Target, methyltransferase type 11 from Bacteroidota: MKTVEIFKTDVRDEKNACKIIKFLLAKYNNVYKINFDLEDEDNILRVEANRTEIKIRDIIQTVVGLGYRCERIK

Starting binder, a nanobody (VHH): QVQLVESGGGLVQPGGSLRLSCAASGSSISNIVVGWYRQAPGEQRESVASMALFDLILYADSVKGRFTISRDNAKNTVALQMNSLKPEDTAVYYCHARRSTDDSRVDYWGQGTQVTVSS

Co-folded model of the target and the binder:
């Protein structure tokens, strides 16, 4: 079963987005598919999981700890 | 609120070294993002080095291997060790701190310290 969570962020450039993706993938042992849609006005972070729980609060706190806003979109 | 005061700028010859220091007050810097930016005349302010939580340190490609950022949480200070300085490093260097939440971001800036690399 695939689940998807999306987050509004203030990440605005591809270099920082790439670094954030690499950090998150390493932190979660590559179990998630992660990408940004920076063309969206909300600078969407998308996290997809297959058969594993998405640790929503932990992701938010991690992105915030990297210096960005990160708010879950239902 | 966080107040930032830089020191350590000056004039140095190419190949030389400088150590910038930033004293923070008002709040602890132990759990926020800290860093250094620089702005040369006619250029936009650019990130030089940053230290986020989780031991993540990022450097601009132009300074990798030459500059080292560090943080002393007990003294509430941030430092930038700059080695092998080049004329292209000439700029005003700003201490920066950023406090974020899920829906807000606040940036704090020092006044800046001039670094000049010239013969």

The site on the target includes helical residues such as Lys19, Phe23, Ile60, Gly65 and Leu66, the loop residues Asp10 and Gly67 to Arg69, and the strand residues Cys70 and Glu71. Numbering is sequential along each chain and follows no antibody scheme.

Every structure and binding outcome here comes from prediction, with nothing measured. Each trial swaps residues in the binder and is compared with the baseline, the best design so far.

## Trial 1: p.Ser104Gly

Ser104 sits in CDR3, with unknown contacts because the starting binder cannot be placed reliably on the target. Does p.Ser104Gly lose or gain predicted affinity?

It loses predicted affinity and is dropped. The variant cannot be placed either, so no contact explains the result.

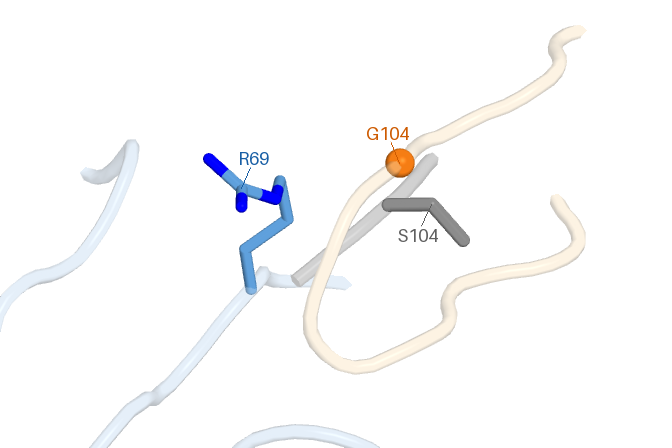
The p.Ser104Gly swap near target Arg69, with the old side chain gray, the new one orange and target residues blue. In every panel, a dashed line is a polar contact in that particular model; only those that persist from model to model count as bonds in the text.

## Trial 2: p.Asp103Ile

Neighboring Asp103 likewise has no contacts to assign. Is p.Asp103Ile predicted to weaken binding?

No, predicted binding is stronger, and this becomes the baseline. The binder now settles into a definite pose, where Ile103 rests against target Glu71 and its backbone hydrogen-bonds to target Arg69. Removing a negative charge beside a glutamate probably helps, as may the added nonpolar surface.

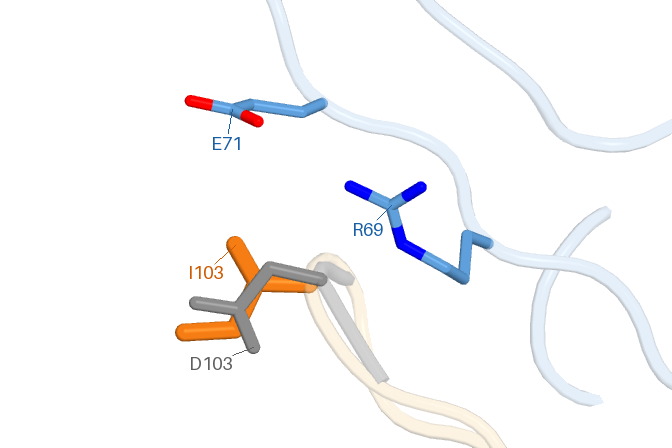
The p.Asp103Ile swap with target Arg69 and Glu71.

## Trial 3: p.Leu58Asp, p.Asp102Glu

Leu58 in CDR2 lies against target Lys19, while Asp102 in CDR3 shares a backbone hydrogen bond with target Cys70. Should p.Leu58Asp with p.Asp102Glu be a priority to make?

Yes, predicted binding rises greatly, and both swaps join the baseline. Asp58 forms a salt bridge with target Lys19, and the longer Glu102 keeps the backbone bond while reaching target Ile60. Binder Ser100 gains packing against target Tyr68, though binder Asp61 loses a salt bridge to target Lys15. Charge pairing and extra reach may both contribute.

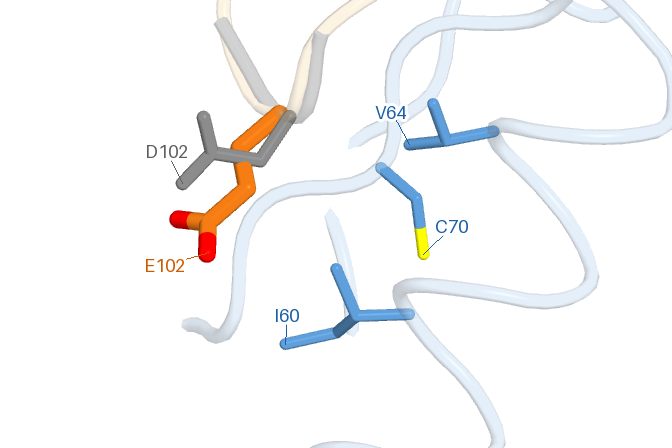
The p.Asp102Glu swap with target Ile60, Val64 and Cys70.

## Trial 4: p.Ala52Trp, p.Phe54Trp, p.Arg105Trp

In CDR2, Ala52 touches target Leu66, and Phe54 covers target Phe23, Thr62, Gly65 and Leu66. Arg105 in CDR3 forms a salt bridge with target Asp10. Does tryptophan at all three raise or lower predicted affinity?

Predicted affinity falls sharply, and the baseline stays. No reliable pose remains, plausibly because the large rings crowd the interface and a charge pair disappears.

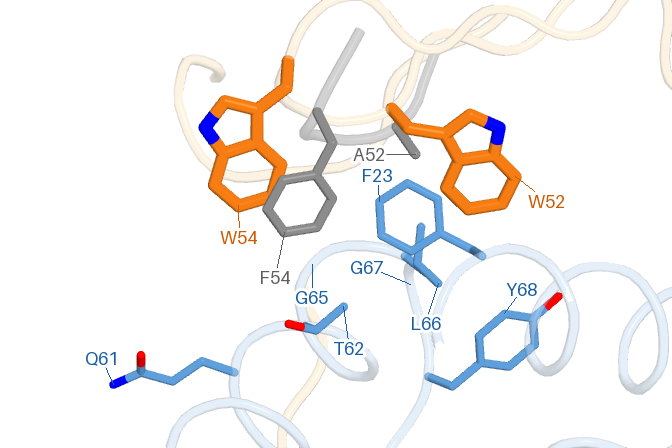
The p.Phe54Trp and p.Ala52Trp swaps, laid onto the baseline pose by target Phe23, Gly65 and Leu66.

## Trial 5: p.Thr101Ala, p.Ser104Asp

Thr101 in CDR3 only grazes target Val64 and Tyr68 to Cys70, and Ser104 brushes target Arg69. Do p.Thr101Ala and p.Ser104Asp weaken modelled binding?

Yes, modelled binding is weaker, so neither is kept. Both positions retain their faint contacts, and Asp104 forms no salt bridge with target Arg69. The contacts leave the loss unexplained.

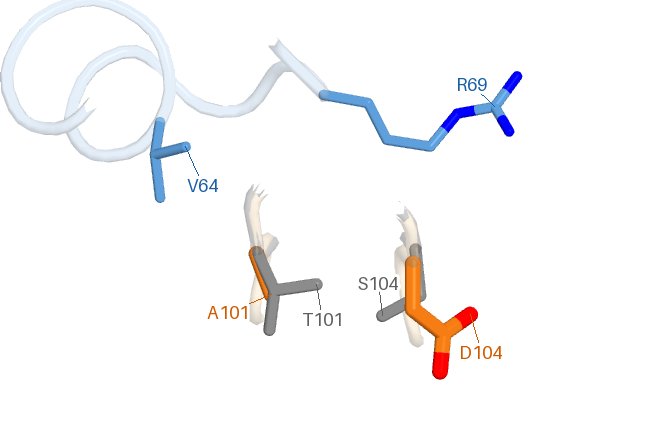
The p.Thr101Ala and p.Ser104Asp swaps with target Val64 and Arg69.

## Trial 6: p.Leu53Ser, p.Arg105Leu

Leu53 in CDR2 meets target Gly65 through packing and a backbone hydrogen bond, and Arg105 pairs with target Asp10. Do p.Leu53Ser and p.Arg105Leu deserve priority?

No, expected binding falls steeply, and both are discarded. The binder can no longer be placed with confidence. Leucine cannot replace arginine's salt bridge, a likely cause, although Ser53 may share responsibility.

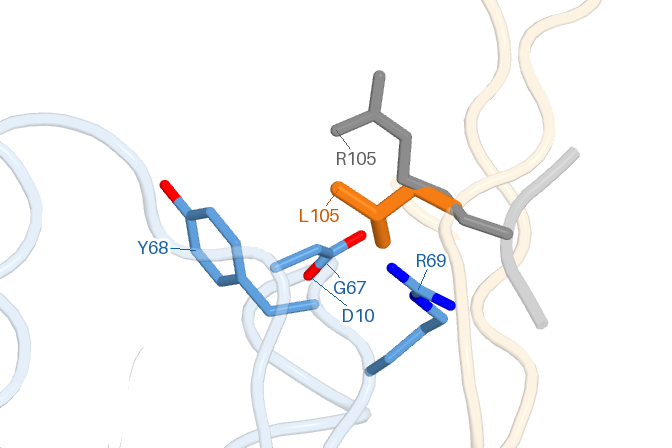
The p.Arg105Leu swap, laid onto the baseline pose by target Asp10 and Arg69.

## Trial 7: p.Ser100Ala

Ser100 in CDR3 nestles against target Gly67 and Tyr68 and hydrogen-bonds to their backbone. Does p.Ser100Ala lose or gain predicted affinity?

Neither: predicted affinity is about the same, and the baseline keeps serine. Ala100 preserves the packing without the hydrogen bonds, suggesting that a compact fit matters more here than the hydroxyl.

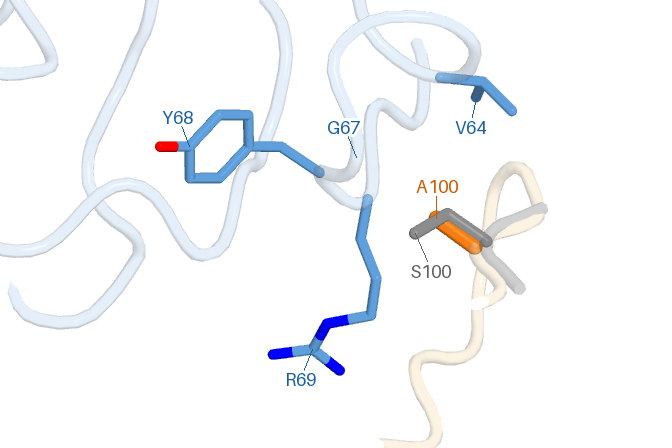
The p.Ser100Ala swap with target Gly67 and Tyr68.

## Trial 8: p.Leu53Val, p.Arg98Thr, p.Thr101Asp

Leu53 contacts target Gly65, Arg98 in CDR3 lies against target Gly67, and Thr101 skims the surface around target Val64. Is this trio of swaps predicted to make a weaker binder?

Yes, the prediction is weaker, and the baseline stands. All three positions keep their contacts, and binder Val33 gains one with target Leu66, but binder Ser100 loses its packing against target Gly67 and Tyr68. The cost may therefore be indirect, through a shift in CDR3.

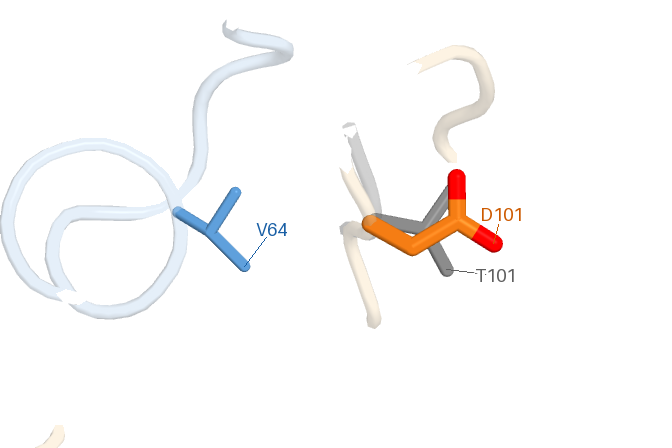
The p.Thr101Asp swap with target Val64.

## Trial 9: p.Phe54Leu, p.Leu56Phe, p.Glu102Tyr

Phe54 and Leu56 in CDR2 both press on target Phe23 and Leu66, while Glu102 engages target Ile60 and Cys70. Should the variant with these three swaps be made ahead of the baseline?

No, computed binding is far weaker, so it is set aside. It has no dependable pose to inspect. Positions 54 and 56 stay hydrophobic, so their altered shapes, the ring at 102, or both may spoil the fit.

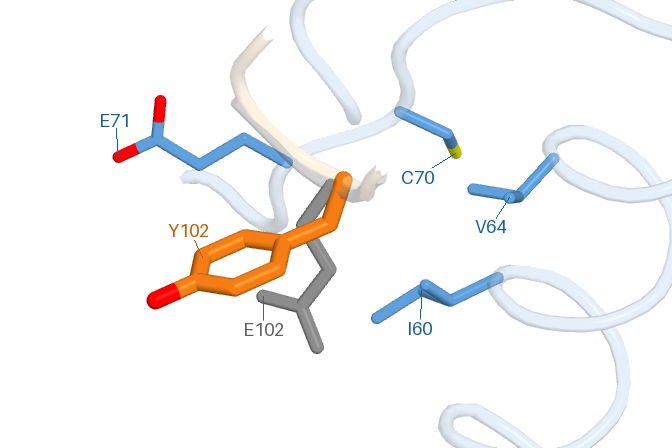
The p.Glu102Tyr swap with target Ile60, Val64 and Cys70.

## Trial 10: p.Asp58Asn, p.Glu102Asp, p.Ile103Val

Asp58 pairs with target Lys19, Glu102 reaches target Ile60, and Ile103 leans on target Glu71. Do these swaps add to predicted affinity or take from it?

Predicted affinity drops a long way, and none is kept. Asn58 makes a hydrogen bond in place of the salt bridge. Asp102 keeps its backbone bond but falls short of target Ile60, and binder Ser100 loses packing against target Tyr68. Val103 still meets target Glu71. This mirrors trial 3 and again suggests that charge and reach matter.

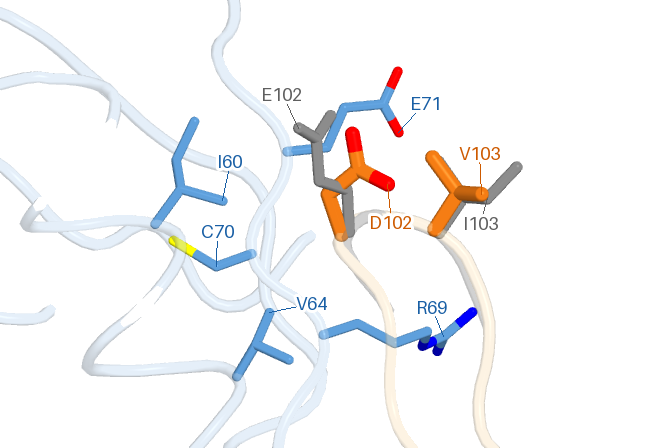
The p.Glu102Asp and p.Ile103Val swaps with target Ile60, Cys70 and Glu71.

## Trial 11: p.Phe54Met, p.Arg98Asn, p.Thr101Ser

Phe54 spans target Phe23, Thr62, Gly65 and Leu66, Arg98 touches target Gly67, and Thr101 makes only glancing contacts. Do these swaps weaken modelled binding?

Yes, modelled binding is much weaker, and the baseline holds. Met54 merely brushes target Phe23. Asn98 keeps its packing, and both it and binder Arg105 gain hydrogen bonds to the backbone of target Gly67. Losing the ring's broad contact seems the likeliest cause.

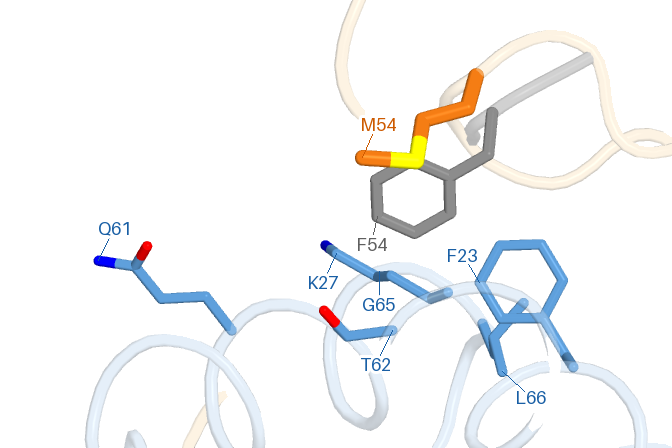
The p.Phe54Met swap with target Phe23, Thr62, Gly65 and Leu66.

## Trial 12: p.Phe54Ala, p.Ser100Tyr, p.Glu102Arg

Phe54 covers the patch around target Phe23, Ser100 fits against target Gly67 and Tyr68, and Glu102 meets target Ile60 and Cys70. Is this combination one to prioritize?

No, predicted binding falls heavily, and it is dropped. No trustworthy pose emerges. Alanine removes a hydrophobic ring, tyrosine adds bulk and arginine reverses a charge, and any of these could disrupt the interface.

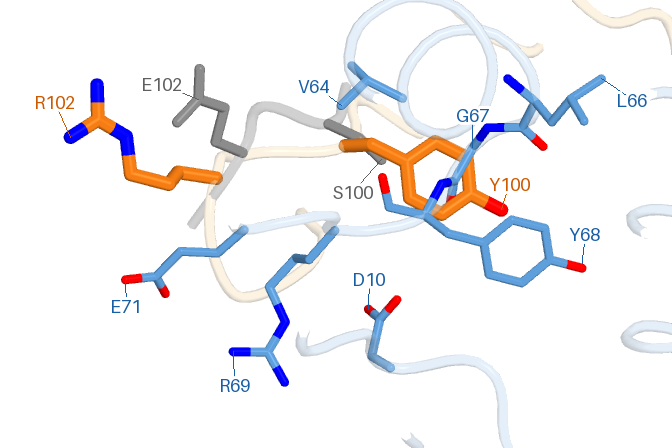
The p.Glu102Arg and p.Ser100Tyr swaps, laid onto the baseline pose by target Gly67, Tyr68, Arg69 and Glu71.

## Trial 13: p.Ala52Phe

Ala52 sits against target Leu66. Does p.Ala52Phe gain or lose computed affinity?

It loses computed affinity, so alanine stays. Phe52 touches the same leucine and finds no new partner, while binder Ser100 loses packing against target Tyr68. The ring may nudge the binder out of its close fit.

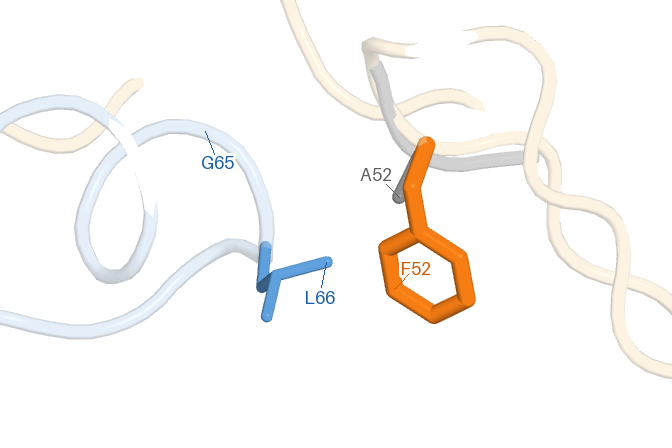
The p.Ala52Phe swap with target Gly65 and Leu66.

## Trial 14: p.Leu53Gly, p.Asp55Gly, p.Leu56Tyr

Within CDR2, Leu53 packs and hydrogen-bonds with target Gly65, Asp55 has no consistent partner on the target, and Leu56 contacts target Phe23 and Leu66. Are these swaps expected to weaken binding?

No, expected binding is stronger, and all three enter the baseline. Tyr56 keeps both of leucine's partners, Gly53 loses the backbone bond and only grazes target Gly65, and Gly55 remains unengaged. Binder Val33 takes over from Ala52 against target Leu66, and binder Phe54 leaves target Thr62. The glycines may let the loop seat an aromatic ring on the hydrophobic patch, but no single swap can take the credit.

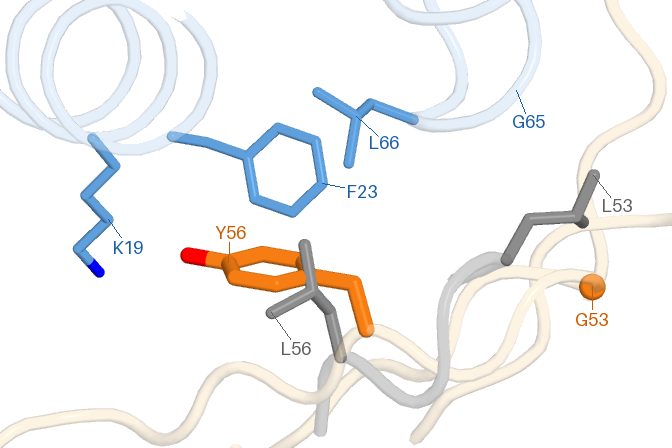
The p.Leu56Tyr and p.Leu53Gly swaps with target Phe23, Gly65 and Leu66.

## Trial 15: p.Phe54Ser, p.Ser100Gly, p.Ile103Thr

Phe54 now rests on target Phe23, Gly65 and Leu66, Ser100 hydrogen-bonds to target Gly67, and Ile103 touches target Glu71. Should this variant get priority?

No, modelled binding is far weaker, and the baseline is unchanged. The pose becomes uncertain, probably because small polar residues replace hydrophobic contacts in two loops at once. Gly100 may also loosen CDR3.

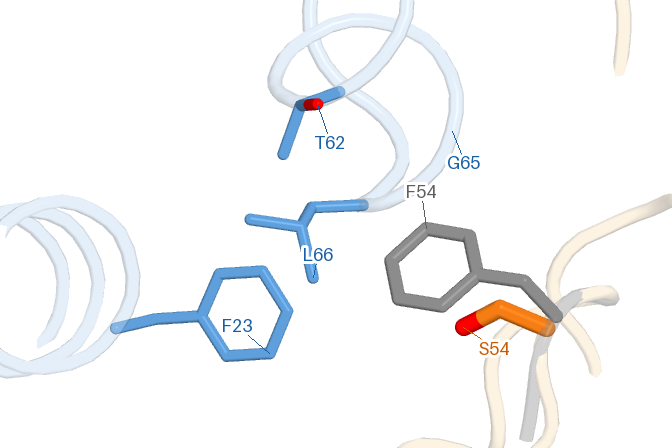
The p.Phe54Ser swap, laid onto the baseline pose by target Phe23, Gly65 and Leu66.

## Trial 16: p.Val33Thr, p.Tyr56Ile, p.Arg98Glu

Val33 in CDR1 touches target Leu66, and Tyr56 meets target Phe23 and Leu66. Arg98 now hydrogen-bonds to the backbone of target Gly67 as well as lying against it. Does predicted affinity rise or fall with these swaps?

Predicted affinity falls greatly, and none is carried forward. The binder has no reliable placement. Poorer packing around target Leu66 could contribute, as could glutamate's inability to donate arginine's hydrogen bond.

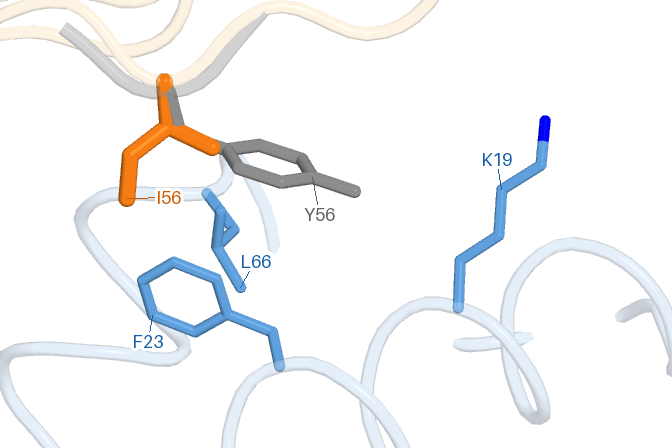
The p.Tyr56Ile swap, laid onto the baseline pose by target Lys19, Phe23 and Leu66.

## Trial 17: p.Arg98Leu, p.Thr101Gln, p.Ile103Gly

Arg98 bonds to target Gly67, Thr101 lightly touches target Val64 and Tyr68 to Cys70, and Ile103 lies against target Glu71. Do these CDR3 swaps weaken computed binding?

Yes, computed binding is much weaker, so the baseline remains. Without a credible pose the cause is uncertain, but leucine lacks arginine's polar tip and glycine has no side chain to pack.

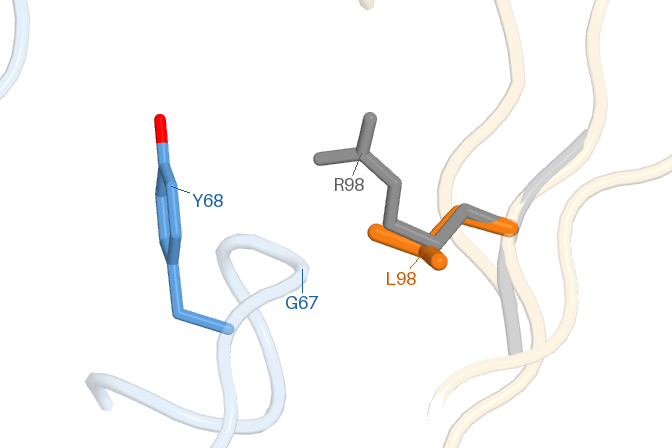
The p.Arg98Leu swap, laid onto the baseline pose by target Gly67 and Tyr68.

## Trial 18: p.Ser100Arg, p.Ser104Arg

Ser100 sits against target Gly67, and Ser104 just reaches target Arg69. Is arginine at both positions worth prioritizing?

No, predicted binding drops sharply, and both serines stay. The binder adopts a different pose, with Arg100 forming salt bridges to target Asp37 and Asp40 and touching target Ile44, while Arg104 finds no lasting partner. Arginine probably fits poorly in the original arrangement, and new salt bridges need not mean a better design.

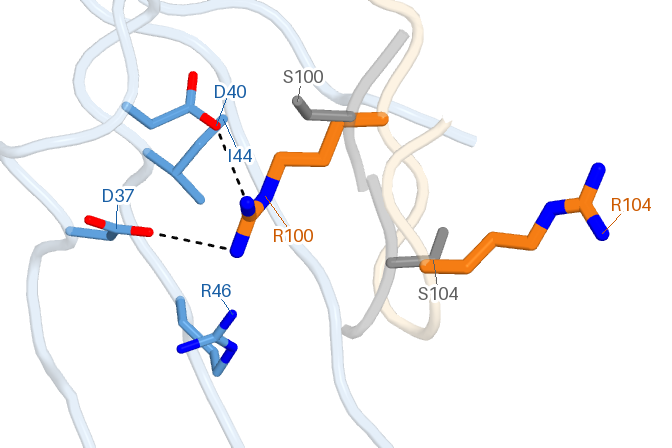
The p.Ser100Arg and p.Ser104Arg swaps by target Asp37, Asp40 and Ile44, with the baseline laid onto the variant's pose.

## Trial 19: p.Phe54Ala, p.Glu102Gly

Phe54 covers target Phe23, Gly65 and Leu66, and Glu102 contacts target Ile60 and Cys70. Does this pair of swaps lose or gain expected affinity?

It loses a great deal of expected affinity and is dropped. Ala54 makes no steady contact, and Gly102 keeps only the backbone bond to target Cys70. Binder Ile103 slips off target Glu71, though binder Ala52 regains target Leu66. The backbone bond apparently cannot make up for the missing side-chain packing.

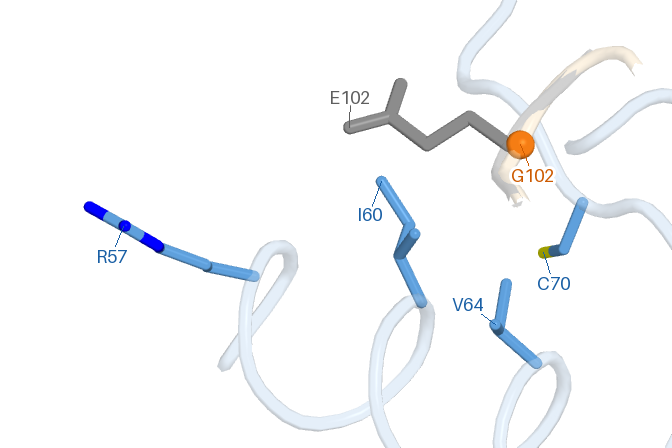
The p.Glu102Gly swap with target Ile60, Val64 and Cys70.

## What the predictions favor

The best design comes from trial 14 and carries p.Leu53Gly, p.Asp55Gly, p.Leu56Tyr, p.Leu58Asp, p.Asp102Glu and p.Asp103Ile. It is predicted to bind far better than the start, with moderate confidence in its interface.

Its sequence: QVQLVESGGGLVQPGGSLRLSCAASGSSISNIVVGWYRQAPGEQRESVASMAGFGYIDYADSVKGRFTISRDNAKNTVALQMNSLKPEDTAVYYCHARRSTEISRVDYWGQGTQVTVSS

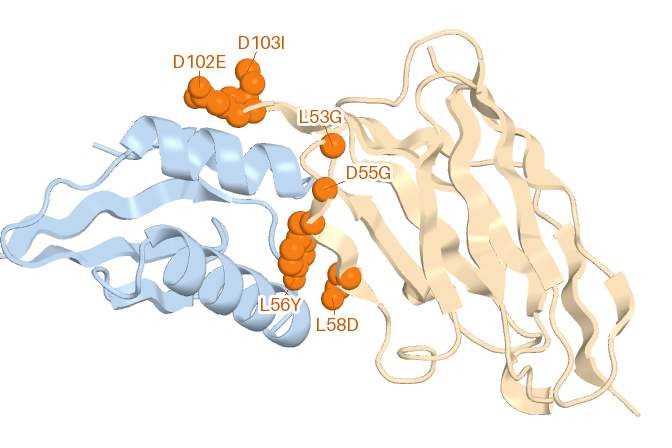
The whole final complex, with the target pale blue, the binder pale orange and side chains that differ from the start as orange spheres.

On the hydrophobic patch at target Phe23 and Leu66, the predictions favor binder Phe54 and Tyr56, supported by Val33. Every variant replacing Phe54 fares far worse, though each also carries other swaps. Nearby, they favor a small residue at binder position 52, accept glycines at 53 and 55, and appear to prefer a negative charge at 58 facing target Lys19.

In CDR3, they favor Arg98 and a small serine or alanine at 100 against target Gly67. Glu102 suits the reach to target Ile60 while its backbone pairs with target Cys70, nonpolar Ile103 suits the surface of target Glu71, and Arg105 complements target Asp10. Only the gain from Ile103 is isolated by a single swap; the preferences at 58, 98, 102 and 105 are inferred from combinations.

The predictions argue against phenylalanine at binder position 52, aspartate at 103 and glycine at 104. With less certainty, they also discourage bulk at 100, shortening the side chains at 102 and 103, replacing the ring at 54 or 56, and removing the charges at 58, 98 and 105.